# Shaping a minibinder against ribonuclease VapC

The binder covered a largely helical surface of ribonuclease VapC from Nitrobacteraceae, where aromatic and aliphatic side chains lie among charged residues and loops with exposed backbone. Two helices of the 80-residue minibinder lay across it. All structures and binding effects described here were computed, not measured.

Target sequence: MTTLVVDASVAVKWLVPEEWSDLARELSGVPDRLVAPRLIMTEVANALARKTMQGLLDRQEAAYHYHTLAVMLPDLIAVDDLIAPALNNACALRHPIYDLIYLETARKLDAQLVTADRRFAAKLAGTEHARYVTLLSDWQPA

Starting binder: MSRRSRRARKVLFKIYLALARQLRERGLFEEFREVYKIVERLSMGEASIEEVVEELIEFFKRKGLDPSEVEEALREYRRQ

Computed backbone of the complex, before any changes:
């Protein structure tokens, strides 16, 4: 049984065509479980809102993407028990807590977090956390 | 059951993305609201994936959209 965790950077590539969207979409069909913390819904909504403000996305299409995301990604976990350990890591890494919520999700499930966020992946490189993170552009189907 | 779940994800991704592309290309932005009402029945457990997909195919036909990608995805889903 395989489990992958995804963050908002990957989910947005599912919904709106961007670099690596084809790979992100291929990834969605590979694992037995595709998981995210519920925080992903808020972060994707924010990313879609930003795209509408930039004139890159119609408002009604953005709403459609938000509503279909829950159908495409039904395995959402509560963040309540992830916040304290994520805070500890955020302080230690001097990094915003939001990314660490996804990392804690991967730790809890003993799974890989796939992210398109190069800066976040680079921040974790060389740390004990690196074993839980795969950059989308480096991800390969098994 | 996990293999069915993977197949369902693949079909749903193809369908939702084809809908978004065709509606956007034709400027049919109000229709996004109609489509997600059909889709939400699946998340609410009120319809099977096959029922939702067939309703979406009929929606494609009513709006003069091309349902061929969606029809092929449904055939692939059924074949196993």
């Amino acid at each position: 049984m395989t489990t992958l965790v995804v963050d908002a950077s990957v989910a947005v590539k599912w919904l709106v065509p961007e670099e690596w969207s084809d790979l992100a979409r291929e990834l969605s069909g590979v694992p037995d479980r595709l998981v995210a913390p519920r925080l992903i819904m808020t972060e994707v909504a924010n990313a879609l809102a930003r795209k509408t403000m930039q004139g890159l996305l119609d408002r009604q299409e953005a709403a459609y993407h938000y509503h279909t995301l829950a159908v495409m990604l039904p395995d959402l976990i509560a963040v309540d028990d992830l916040i304290a350990p994520a805070l500890n890591n955020a302080c230690a890494l001097r990094h915003p807590i939001y990314d660490l919520i996804y990392l804690e999700t991967a730790r809890k499930l003993d799974a890989q977090l796939v992210t398109a966020d190069r800066r976040f992946a680079a921040k974790l490189a060389g740390t004990e956390h690196a074993r839980y993170v795969t950059l989308l552009s480096d991800w390969q189907p098994a | 059951m996990s293999r069915r779940s993977r197949r369902a994800r693949k079909v749903l991704f193809k369908i939702y993305l084809a809908l978004a592309r065709q509606l956007r290309e034709r400027g049919l932005f109000e229709e996004f609201r109609e489509v997600y009402k059909i889709v939400e029945r699946l998340s609410m457990g009120e319809a099977s994936i096959e029922e939702v997909v067939e309703e979406l195919i009929e929606f494609f036909k009513r709006k003069g959209l091309d349902p061929s990608e969606v029809e092929e995805a449904l055939r692939e889903y059924r074949r196993q």

Every change was made in the binder, on the best design so far.

## Trial 1: L12M/Y16H

L12M/Y16H was predicted to make the binder more potent than the starting design. In helix 1, L12 had only grazed target V71, whereas the longer methionine packed against it. Histidine at 16 gave up tyrosine's contact with V71, but reached target L15 and hydrogen-bonded to target H65. A smaller, polar ring may have suited this partly polar site. Both changes were kept.

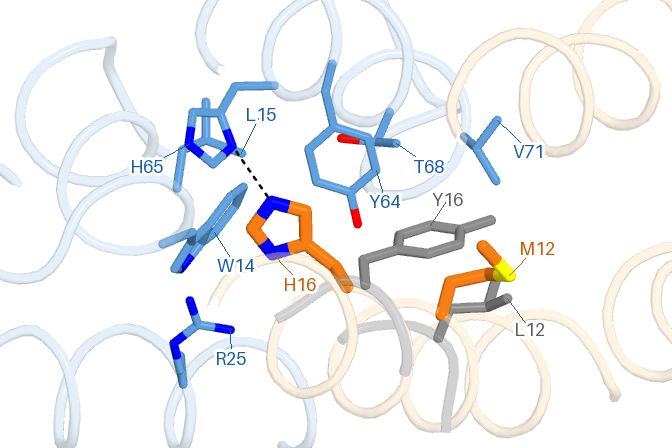
Y16H and L12M near target L15, Y64, H65 and V71, with old side chains gray, new ones orange and target residues blue. In every panel, a dashed line is a polar contact in that particular model; the text goes by what most predictions agree on, which may be fewer bonds.

## Trial 2: R6I/L19R

R6I/L19R gave far worse predicted binding than the best design so far. In helix 1, R6 had made a salt bridge with target D32 and a hydrogen bond to the backbone of target V30, while L19 lay against target Y64. Isoleucine could make neither bond, and arginine brought charge to a hydrophobic contact. The variant could not be placed reliably on the target and was dropped.

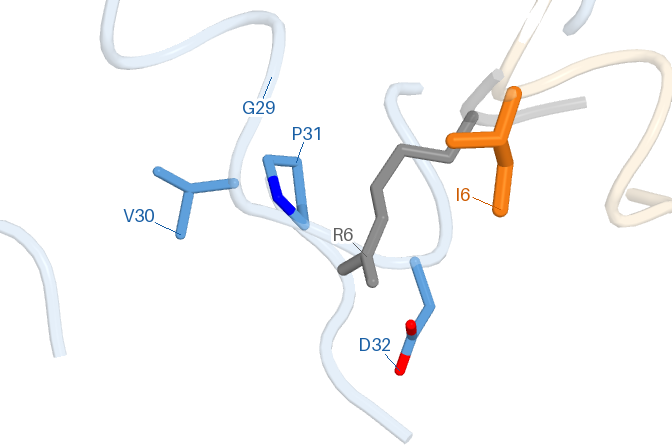
R6I beside target G29, V30, P31 and D32.

## Trial 3: Y36I/V39L

Y36I/V39L raised the predicted affinity. In helix 2, isoleucine at 36 touched the same target residues as tyrosine had: A63, Y64 and H67. Leucine at 39 retained target T68 and traded V71 for Y64. These aliphatic side chains may have fitted more snugly around the Y64 ring, though their contributions could not be separated. Both were carried forward.

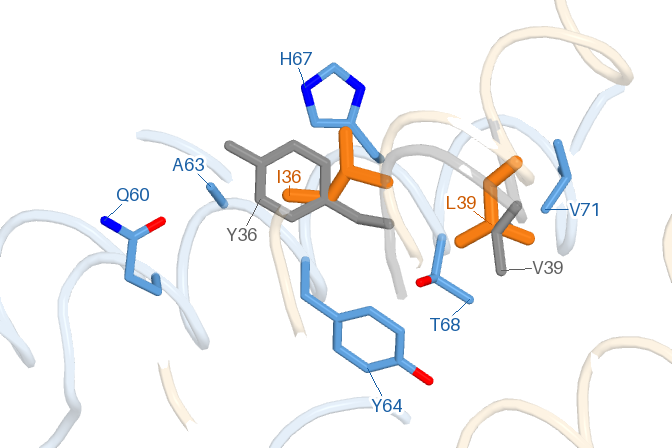
Y36I and V39L with target A63, Y64, H67, T68 and V71.

## Trial 4: R24Y/F29I

For R24Y/F29I, the model expected binding to fall steeply. R24 in helix 1 had formed a salt bridge with target E61, and F29 in helix 2 had rested on target D58. Removing a positive charge and a broad ring from this acidic edge may have been costly, but no dependable complex emerged to show it. Neither change was kept.

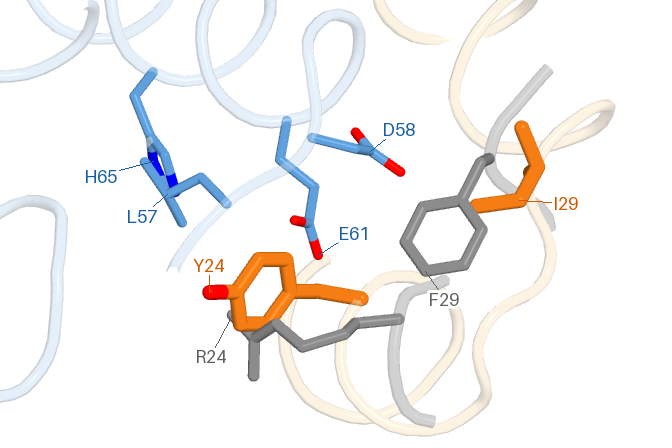
R24Y and F29I near target D58 and E61.

## Trial 5: L17R/L39K

The modeled grip of L17R/L39K loosened greatly. Arginine at 17, in helix 1, still lay against target R25, but now brought like charges together. Lysine at 39 hydrogen-bonded to target Y64 and T68, where leucine had supplied nonpolar packing. Repulsion, or the cost of partly burying a charge, probably outweighed those bonds. The pair was discarded.

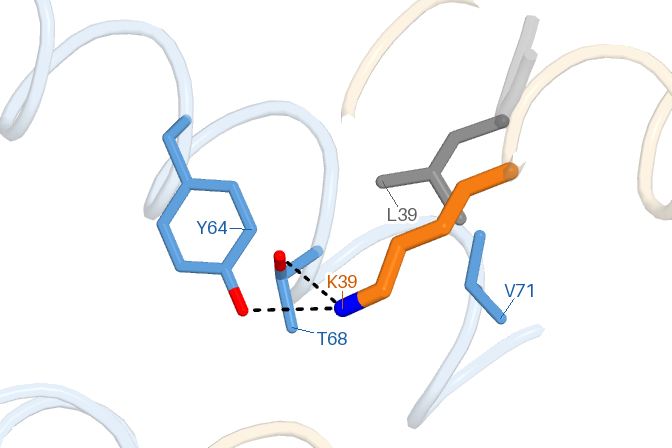
L39K among target Y64, T68 and V71.

## Trial 6: H16Y/V35I

H16Y/V35I was expected to bind much more weakly than the best design so far. Restoring tyrosine removed histidine's hydrogen bonds to target R25 and H65, and binder M12 lost its contact with target V71. Isoleucine at 35, in helix 2, met target Y64 just as valine had. The larger ring at 16 was a plausible cause, and the design was set aside.

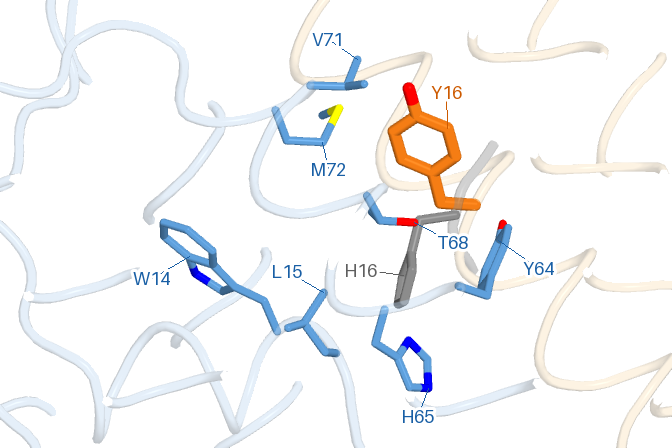
H16Y with target L15, Y64, H65, T68, V71 and M72.

## Trial 7: L17F/R33K

L17F/R33K left the binder about equally potent in the prediction. Phenylalanine at 17 kept the contact with target R25 and added target W14. Lysine at binder position 33, in helix 2, still touched target Q60 but lost arginine's hydrogen bond to it. The effects may have been small or may have canceled, and neither change was adopted.

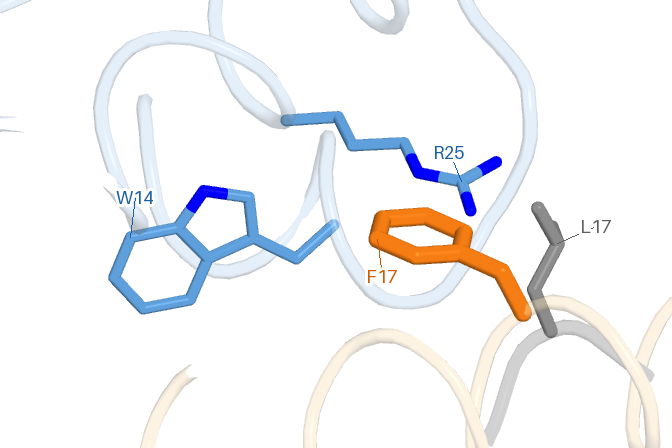
L17F next to target W14 and R25.

## Trial 8: R6Q/R33H

R6Q/R33H came out roughly equivalent in computed binding to the best design so far, which stayed in place. Glutamine at 6 replaced arginine's bonds with a hydrogen bond to the backbone of target D32. Histidine at 33 let go of target Q60. Thus neither the D32 salt bridge nor the Q60 hydrogen bond appeared essential.

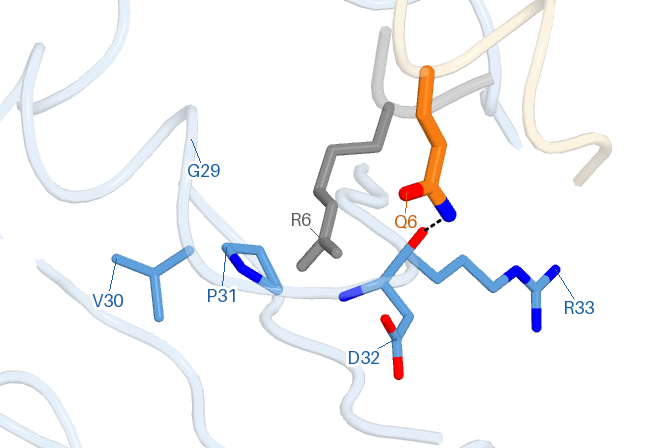
R6Q along target G29, V30, P31, D32 and R33.

## Trial 9: R6A/L19Y

R6A/L19Y sharply lowered the predicted affinity and was not kept. Alanine at 6 touched target G29 but made no polar bonds to that loop. Tyrosine at 19 only brushed target Y64, against which leucine had packed. As in trial 2, both positions changed together, so the loss could have come from either.

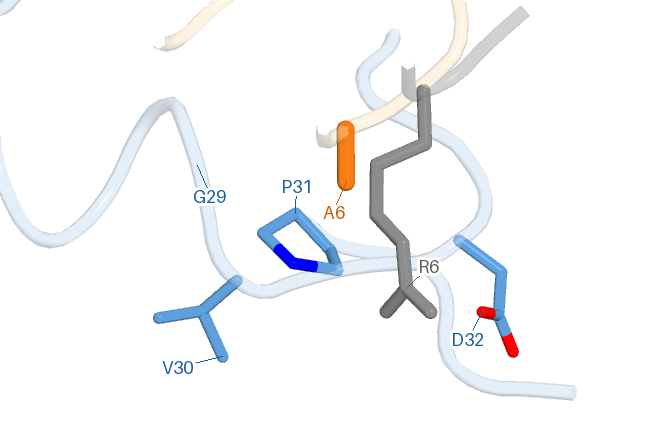
R6A facing target G29, V30, P31 and D32.

## Trial 10: F32Y/V35I

With F32Y/V35I, binding was expected to fall. In helix 2, position 32 still packed against target Q60, E61 and Y64, and position 35 against Y64. The contacts offered little explanation, although the added hydroxyl or methyl group may have crowded the site. Both changes were dropped.

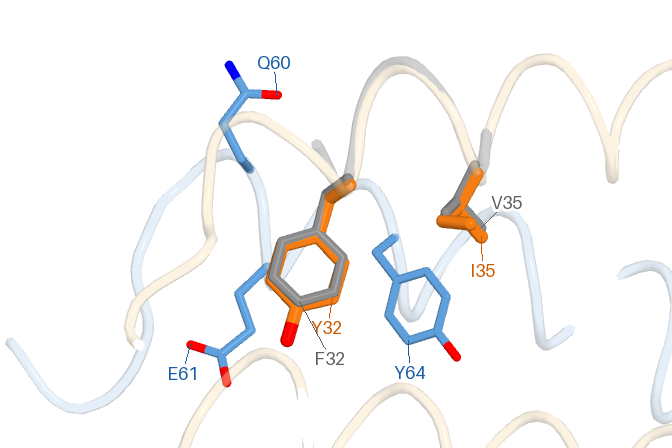
F32Y and V35I against target Q60, E61 and Y64.

## Trial 11: H16Y/F29L

The predicted hold of H16Y/F29L on the target slackened markedly. Tyrosine again forfeited the hydrogen bonds to target R25 and H65, while leucine at 29 preserved the contact with target D58. A second large loss with a different partner change strengthened the case for histidine at 16, which remained, as did F29.

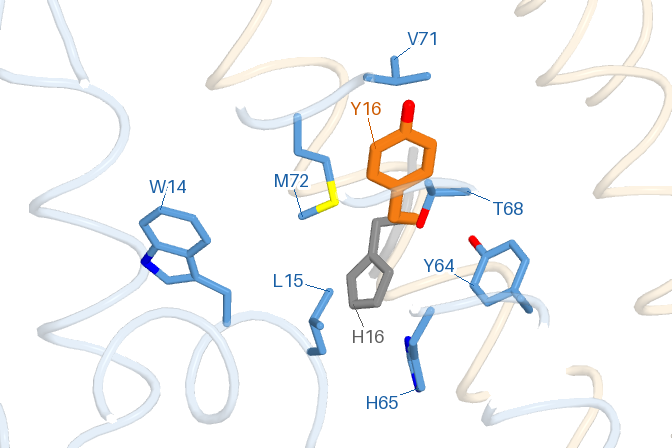
H16Y near target W14, L15, Y64, H65 and T68.

## Trial 12: L17N/A20I

Binding by L17N/A20I was expected to be on par with the best design so far. Asparagine at 17 largely withdrew from target R25, while isoleucine at 20, also in helix 1, packed against target E61, Y64 and H65, which alanine had scarcely reached. Binder H16 exchanged hydrogen-bond partners as well. Gains may have offset losses, and the pair was not adopted.

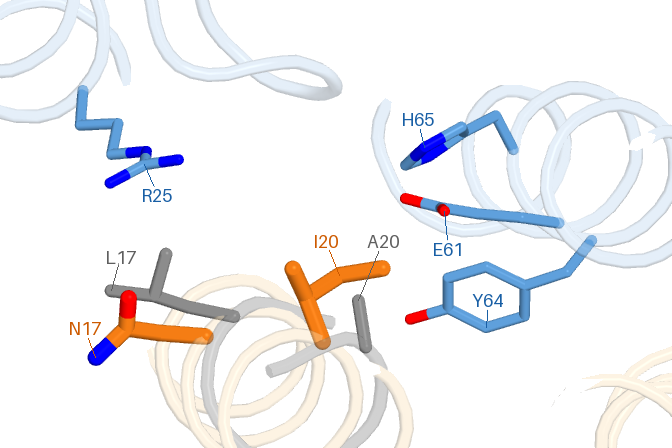
A20I and L17N with target R25, E61, Y64 and H65.

## Trial 13: R9L/I15L

R9L/I15L was predicted to make the binder far less potent. R9 in helix 1 had hydrogen-bonded to the backbone of target S28 and P31 and packed against target L34. Leucine, with no side-chain donor, touched target M72 instead. Position 15 lost only a faint contact with target Y64, making R9L the likelier cause. Neither change was kept.

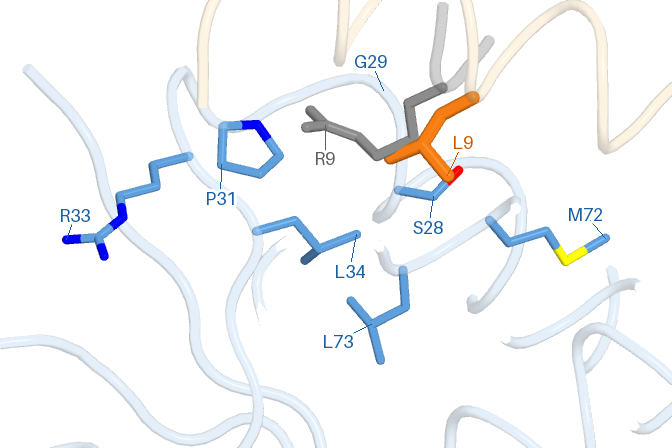
R9L near target S28, P31, L34 and M72.

## Trial 14: F13H/F32L

F13H/F32L fared far worse in computed binding and was discarded. Histidine at 13, in helix 1, gained a hydrogen bond to target S28 but set a polar ring between hydrophobic target W14 and M72. Leucine at 32 lost target Q60 and Y64, and binder R6 lost its bonds to the target loop. Poorer packing at either changed site may have unsettled the interface.

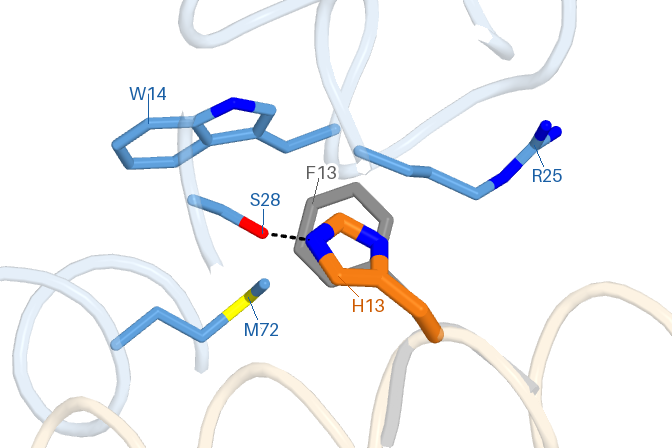
F13H with target W14, R25, S28 and M72, the old binder laid onto the new pose.

## Trial 15: R4L/F13M

R4L/F13M increased the modeled affinity. R4, in the N-terminal loop, had made no lasting contact, whereas leucine packed against target M72 and P74. Neighboring binder R3 gained a salt bridge with target D75. Methionine at 13 kept target W14 and M72, exchanging S28 for packing against R25. Extending the hydrophobic cover around M72 may have helped, and both changes were carried forward.

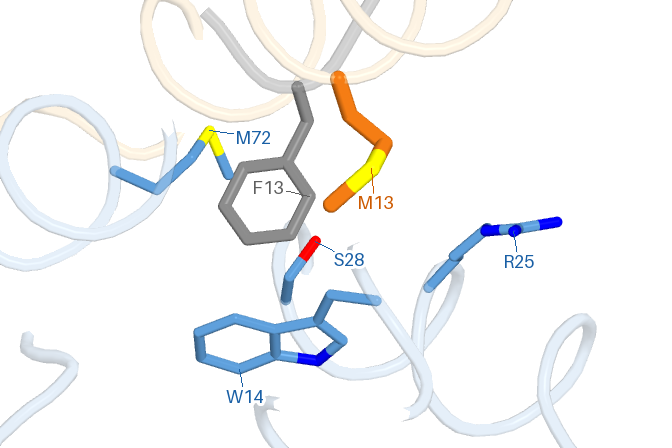
F13M among target W14, R25, S28 and M72.

## Trial 16: M13F/F32M

For M13F/F32M, the model expected binding to decline. Phenylalanine at 13 returned to target S28 and stopped packing against R25. Methionine at 32 retained target E61 and Y64 but lost Q60. With both changed, this did not establish that M13 alone had helped earlier. The pair was dropped.

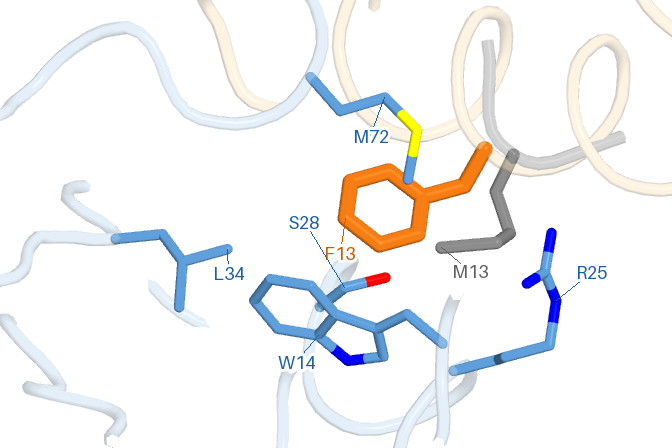
M13F beside target W14, R25, S28 and M72.

## Trial 17: R9T/F29L

The predicted grip of R9T/F29L loosened. Threonine at 9 hydrogen-bonded to the backbone of target M72, giving up arginine's bonds to S28 and P31, probably for lack of reach. Leucine at 29 held target D58 but lost E61. Neither change was retained.

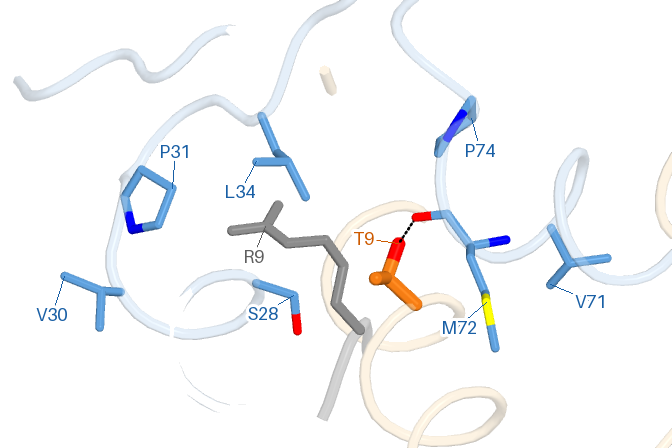
R9T near target S28, P31, L34 and M72.

## Trial 18: R9Q/E30D

R9Q/E30D was expected to bind more weakly than the best design so far and was not kept. Like threonine, glutamine at 9 bonded to the backbone of target M72 instead of S28 and P31. Aspartate at 30, in helix 2, hydrogen-bonded to target Q60, which glutamate had hardly touched. That gain apparently did not make up for losing arginine.

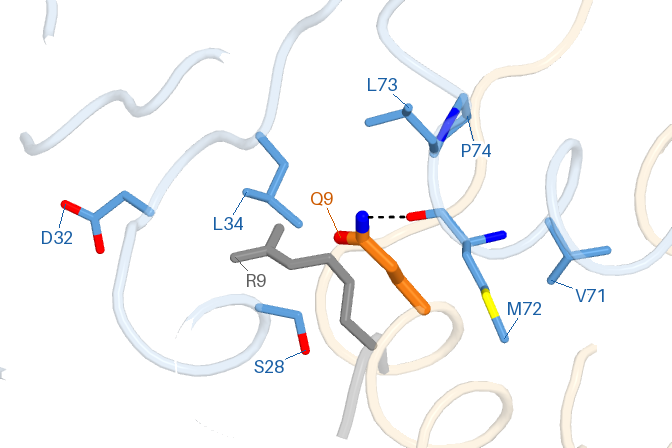
R9Q with target S28, D32, L34 and M72.

## The final design

The best design overall came from trial 15. It carried R4L/L12M/F13M/Y16H/Y36I/V39L and was predicted to bind far better than the start, with a confidently modeled interface.

Final binder: MSRLSRRARKVMMKIHLALARQLRERGLFEEFREVIKILERLSMGEASIEEVVEELIEFFKRKGLDPSEVEEALREYRRQ

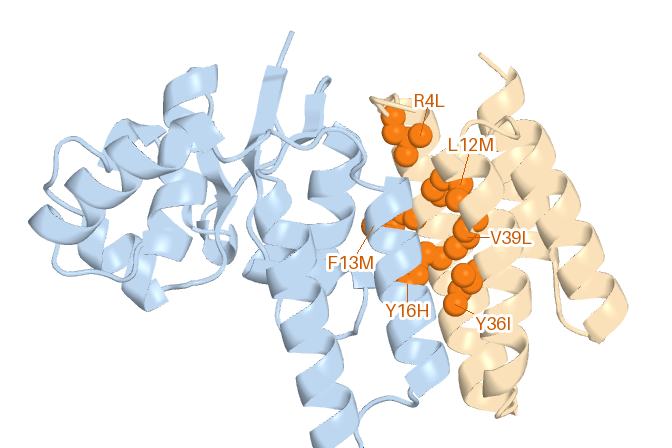
The final complex, with the target pale blue, the binder pale orange and side chains that differ from the start as orange spheres.

## What the predictions favor

Because changes came in pairs, these preferences are inferences. The predictions favored hydrophobic cover of target W14, V71, M72 and P74 by binder L4, M12 and M13. Around target Y64, they favored nonpolar L19, F32, V35, I36 and L39, with the compact, hydrogen-bonding H16 alongside.

At the edges, they favored binder R9 reaching the backbone of target S28 and P31, and binder R24 and F29 meeting the acidic E61 and D58. Position 6 accepted arginine or glutamine, both hydrogen-bond donors. Positions 17 and 33 were more forgiving, though arginine at 17 faced a like charge.

The predictions argued against replacing R9 or F32, restoring tyrosine at 16, and putting charged or polar side chains at 13, 19 or 39. New hydrogen bonds did not rescue designs that gave up hydrophobic packing.